# Fitting a minibinder to a hydrophobic site rich in positive charge

A site that mixes oily and charged side chains asks a binder to cover nonpolar surface without burying charges that have no partner. The target here is a Rhodobacterales protein of the polyketide cyclase / dehydrase and lipid transport family. Its site presents aromatic and aliphatic residues on both helices and strands, along with many arginines and lysines.

Target sequence: MKLSANEDIEAPIDTVFRAVTDFDFFERSALRRGIDVTRTDGAKPHWSMGFDYRGKARRLEADLIEMETPSLVKFRGKMGGIYGDLDVELVPLSRNRTRLSVATVLKAESLTGKLLLQSLKLAKSKITKRYKKRVGSFAADVEKRVGAAGKRPV

Starting minibinder, 89 residues: NSSASALRLLRFLLSPDAQGNFLGQLFYTFVILAGLADQFVKYDKEEAEKAAEEEGDEEETEEERLARIIARAFARAFDEFMELDDAAQ

All structures and outcomes here are computed, and none is measured. Each variant is made from, and compared with, the best design so far, called the template. Target residues are labelled as such, and all others belong to the binder.

## 1. S15E, L33F, E80R

Computed binding goes down with S15E, L33F and E80R. In the template, loop residue S15 grazes target R33, L33 in helix 3 rests against target I82, and E80 in helix 4 forms a salt bridge with target R54. The variant cannot be placed reliably, though repulsion between R80 and that arginine is a plausible contributor.

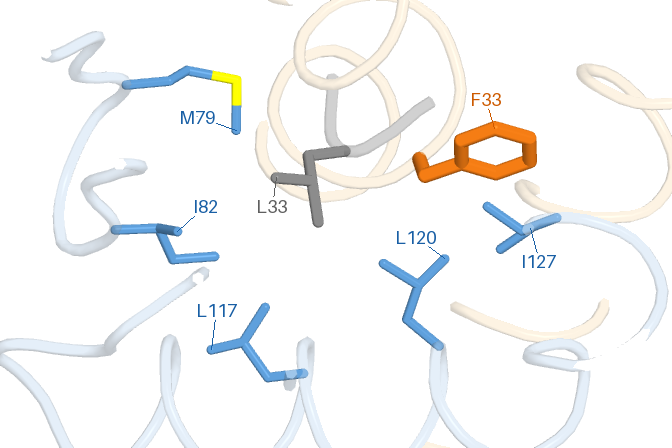
L33F, overlaid on the template's pose, with the old side chain gray, the new one orange and target residues including M79 and I82 blue. Each close-up shows one of several predicted models, with close polar atoms joined by dashes; some don't hold up in repeat predictions, and the text doesn't count them.

## 2. G20L, A37Y, F74K

Together, G20L, A37Y and F74K are predicted to weaken binding. G20 in helix 2 and A37 in helix 3 hardly reach the target, whereas F74 in helix 4 lies against target S119, L120, L122 and A123. Lysine probably suits that largely nonpolar patch poorly, but the new binding geometry is uncertain.

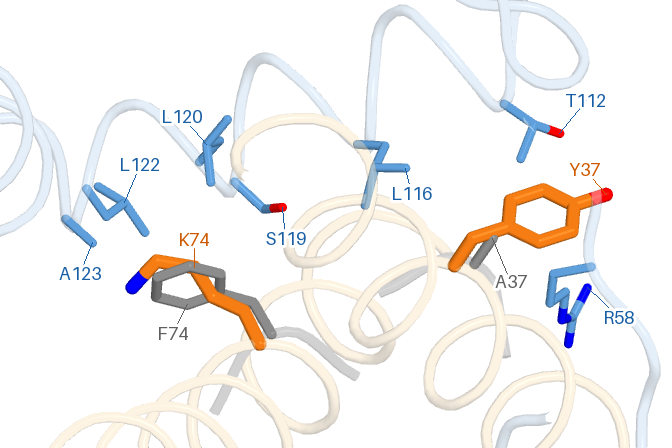
F74K and A37Y, with target residues including L116, L120 and L122.

## 3. L9M, D17L, D38W

The variant with L9M, D17L and D38W is inferior by the score. Beforehand, L9 in helix 1 meets target I35, M49 and F51. D17 in helix 2 pairs with target R33, and D38 in helix 3 with target K56 and R58. Tryptophan may be too bulky there, although no dependable model of the new complex is available to check this.

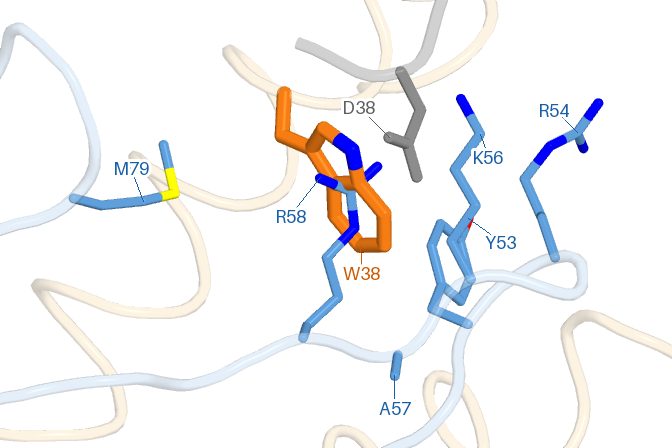
D38W, overlaid on the template's pose, with target Y53, K56 and R58.

## 4. A37Q, A75F

Combining A37Q and A75F is computed to be unfavorable, so the starting design remains the template. Q37 sits against target L116, which alanine only brushed. F75 in helix 4 reaches target L122, where alanine had no steady partner. These added contacts do not explain the decline.

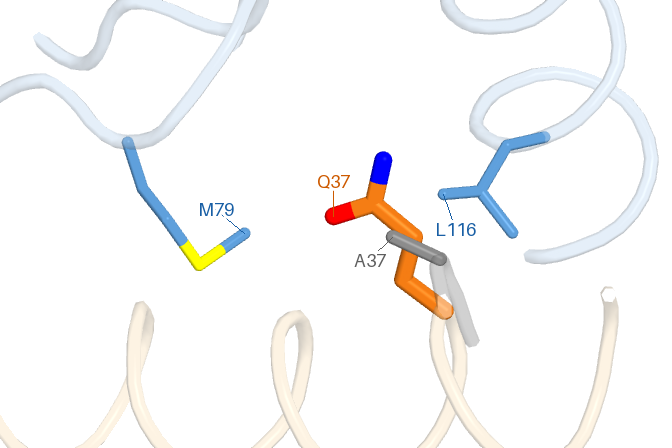
A37Q with target M79 and L116.

## 5. A6S, L14N, A37Q

Computed binding goes up sharply with A6S, L14N and A37Q, and this variant becomes the template. In helix 1, position 6 stays against target Y53 but trades a backbone hydrogen bond with target D52 for a bond to the backbone of target R54. N14 touches target R134 less than leucine did, while the backbone of G24 gains a hydrogen bond to that arginine. Q37 only skims target L116.

Helix 1 may settle differently, since L9 gains contact with target Y53 while S5 and R8 lose contacts. No single replacement can be credited.

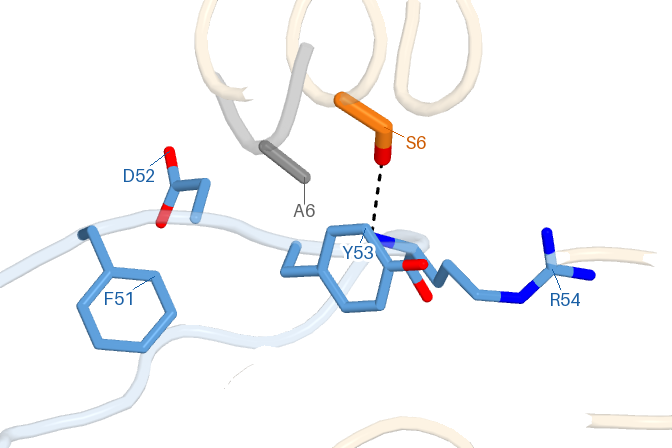
A6S with target F51, D52, Y53 and R54.

## 6. L9S, F12E, D17F

L9S, F12E and D17F are predicted to impair binding severely. The template's L9 covers target I35, F51 and Y53, and nearby F12 nestles among target F26, S29, A30, R33 and I35. D17 forms salt bridges with target R32 and R33. The variant's placement is unresolved, but losing the hydrophobic face of helix 1 is a likely cost.

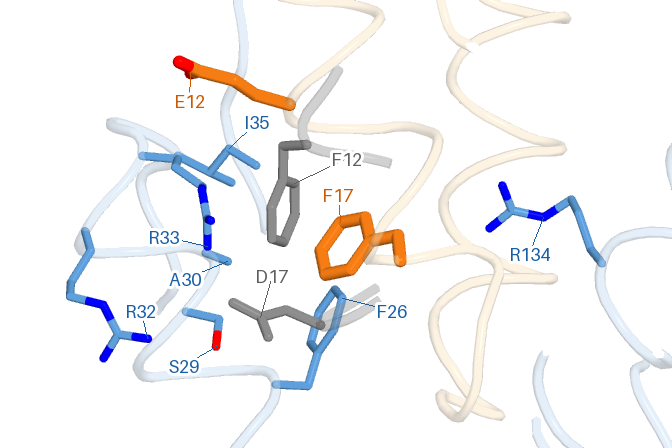
D17F and F12E, overlaid on the template's pose, with target F26, R32, R33 and I35.

## 7. Q19S, F22A, A75F

The set Q19S, F22A and A75F is predicted to improve binding and is carried forward. In helix 2, position 19 exchanges contact with target S137 for a hydrogen bond to target D141. F22 had occupied a hydrophobic cluster including target V20, V88 and F138. The smaller A22 touches target F75 and makes a backbone hydrogen bond with target V20, perhaps because the main chain can approach more closely.

The binder's new F75 meets target L122 and A123. Like A37Q, A75F has now appeared in both a gain and a loss, so its own effect is unclear.

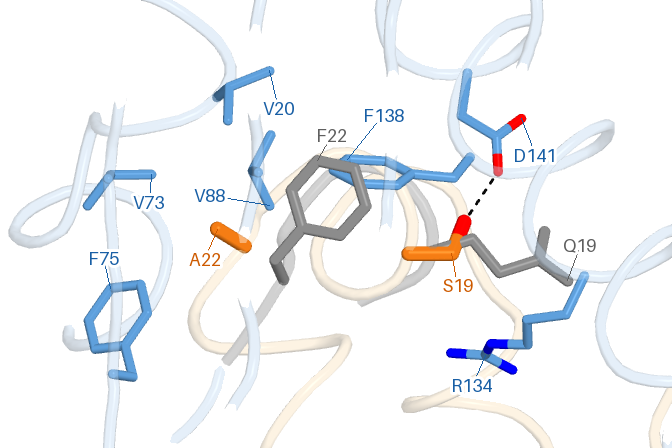
F22A and Q19S, with target residues including V20, F75 and D141.

## 8. D17E, Q25F, F74N

With D17E, Q25F and F74N, computed binding goes down steeply. E17 forms salt bridges with target R32 and R33. In helix 3, F25 reaches further nonpolar residues, including target L86 and V102, but loses glutamine's hydrogen bond to target R134. N74 bonds to the backbone of target S119 and gives up phenylalanine's broad packing. The losses at 25 and 74 may outweigh the new contacts.

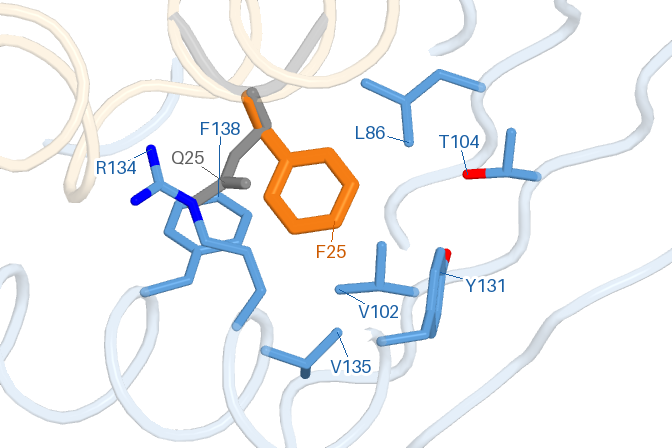
Q25F with target residues including L86, R134 and F138.

## 9. D38Y, E80W

The pair D38Y and E80W is inferior to the template by the score. Y38 leans on target Y53 and R54 in place of salt bridges to target K56 and R58. W80 loses the bridge to target R54 and makes only glancing contact. Helix 1 also loses contacts with target Y53 and R54, suggesting that the large rings disturb this region.

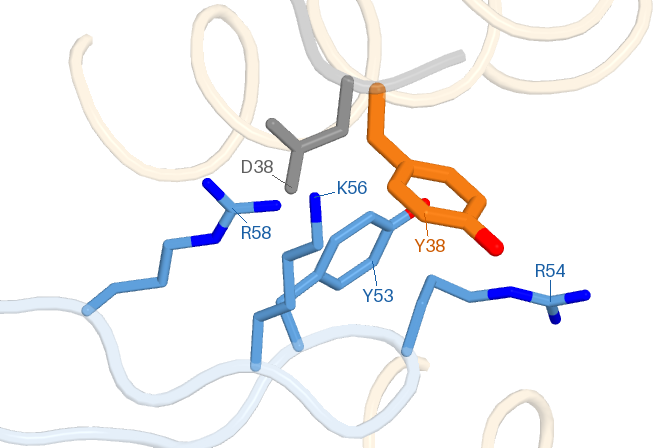
D38Y with target Y53, R54, K56 and R58.

## 10. M82F, D85E, D86E

M82F, D85E and D86E are computed to be strongly unfavorable. All three helix 4 positions engage target R130 in the template. F82 retains packing and E86 retains a salt bridge, but E85 has no lasting contact. Larger side chains may fit poorly around one arginine, though the contacts only partly explain so large a drop.

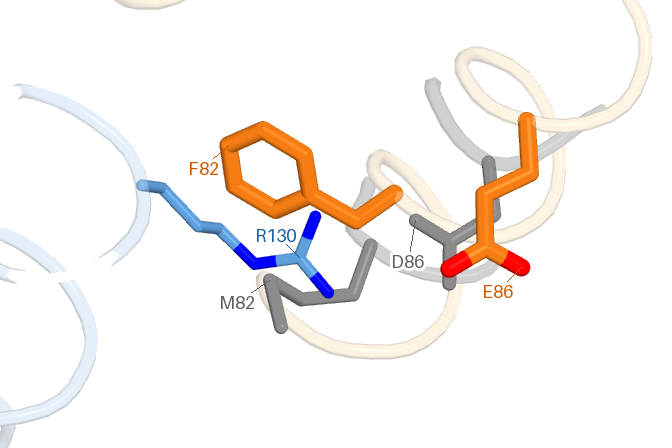
M82F and D86E with target R130.

## 11. F12N, L13Q

The replacements F12N and L13Q are predicted to weaken binding greatly. N12 leaves the patch around target F26 and I35 and merely brushes target R134. Position 13 loses its backbone hydrogen bond to that arginine, and L9 parts from target F51 and Y53. As in variant 6, removing the ring at 12 may loosen helix 1.

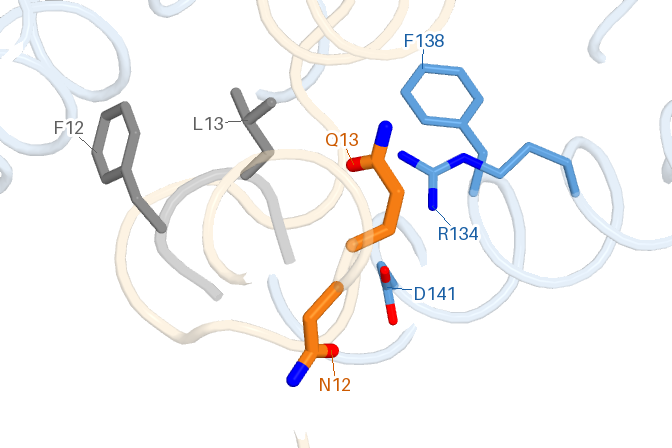
F12N and L13Q, with the old binder overlaid on the new pose, beside target R134, F138 and D141.

## 12. I70R, F81V

I70R and F81V, both in helix 4, give a variant that is superior by the score and becomes the template. R70 lies against target L115, which isoleucine scarcely reached, plausibly using the nonpolar stem of its long side chain. Position 81 shifts from faint contact with target R130 to faint contact with target Y53 and R54. Elsewhere, G20 gains a backbone hydrogen bond to target R145 and F40 meets target S119, so the benefit may be partly indirect.

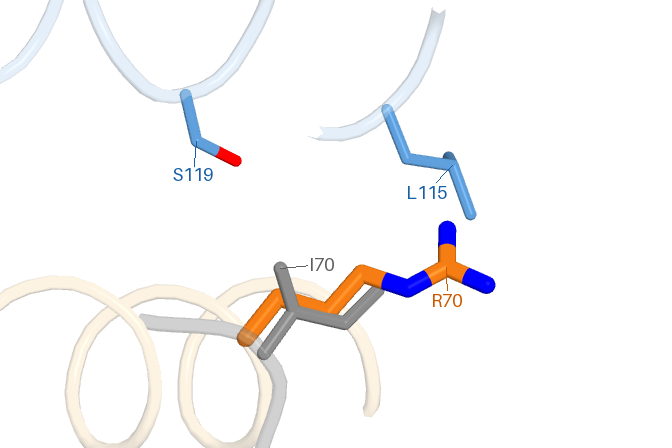
I70R with target L115 and S119.

## 13. F27L, Q39K

Computed binding is about level with F27L and Q39K, and the template stays. In helix 3, L27 keeps phenylalanine's contacts with target F51 and L60 but drops those with target F26 and I35. K39, like glutamine, rests against target R54, now bringing like charges together. Both changes seem tolerated, though opposing effects could cancel.

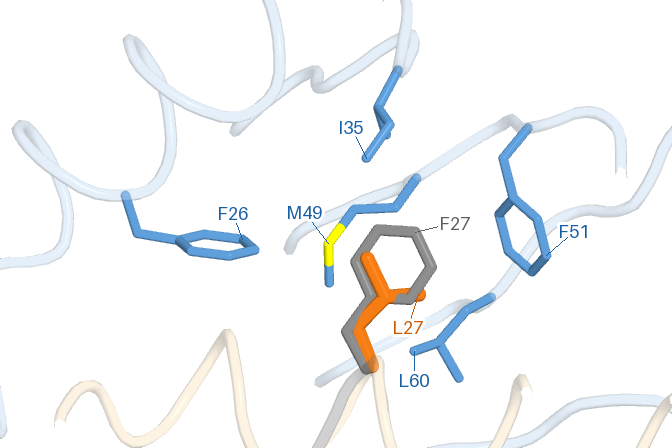
F27L with target residues including F26, F51 and L60.

## 14. L13G, D38A

L13G and D38A leave predicted binding essentially unchanged and are not retained. G13 preserves the backbone hydrogen bond to target R134, which needs no side chain. A38 loses the salt bridges to target K56 and R58. Those bridges therefore look dispensable here, and any cost at 38 in variants 3 and 9 may owe more to bulk than to lost charge.

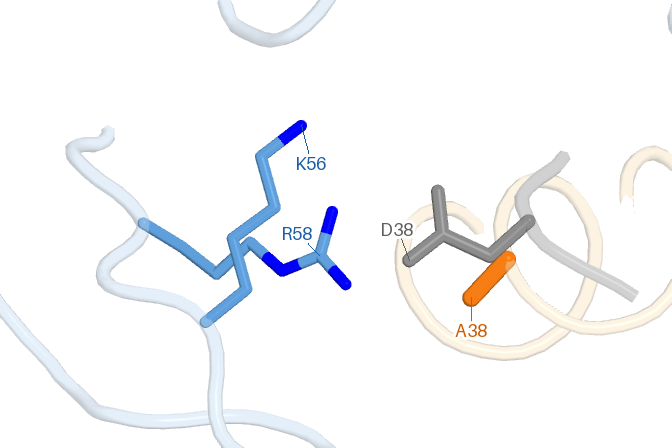
D38A with target K56 and R58.

## 15. S15D, D17N, Q37G

S15D, D17N and Q37G make little difference to computed binding, so the template is kept. D15 loses serine's faint contact with target D141, and N17 loses the salt bridge to target R32. G37 gives up hydrogen bonds to target G80 and T112. New contacts, including a backbone hydrogen bond from S19 to target R134, may compensate.

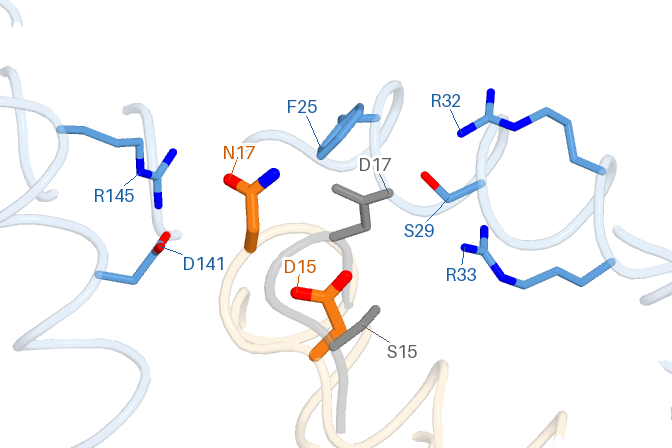
D17N and S15D, with target residues including F25, R32 and D141.

## The final design

Variant 12 is the best overall, with predicted binding far stronger than that of the start. It carries A6S, L14N, Q19S, F22A, A37Q, I70R, A75F and F81V.

Final sequence: NSSASSLRLLRFLNSPDASGNALGQLFYTFVILAGLQDQFVKYDKEEAEKAAEEEGDEEETEEERLARIRARAFFRAFDEVMELDDAAQ

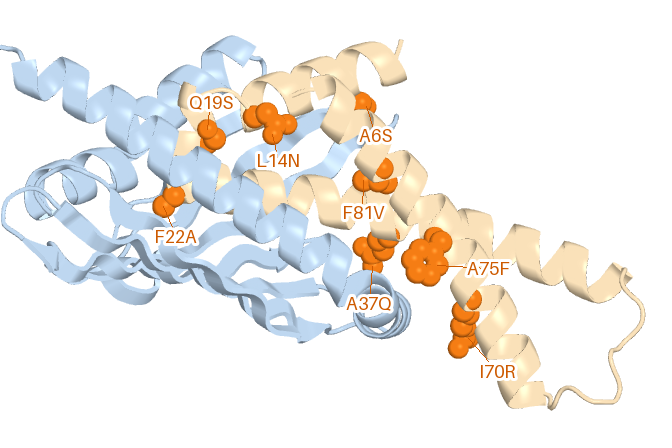
The whole final complex, with the target pale blue, the binder pale orange and side chains that differ from the start as orange spheres.

## What this target wants from a binder

Because replacements come in groups, preferences at single positions are inferences. The predictions favor hydrophobic side chains at L9 and F12, facing target F26, I35 and F51, and at F74, facing the target helix around L120. In helix 3, L23, L26 and F30 cover the target's strands, though they are never varied. Position 27 appears to accept leucine as well as phenylalanine.

Around this core, the favored combinations include small or polar residues at S6, N14, S19 and A22, each making a hydrogen bond, and R70 together with V81. The predictions also favor keeping Q25 by target R134, E80 by target R54, and M82, D85 and D86 near target R130. The salt bridges from 17 and 38 seem more negotiable.

The predictions argue against polar or charged replacements at 9, 12 and 74, large aromatics at 38 and 80, a positive charge at 80, and enlarging the side chains around target R130.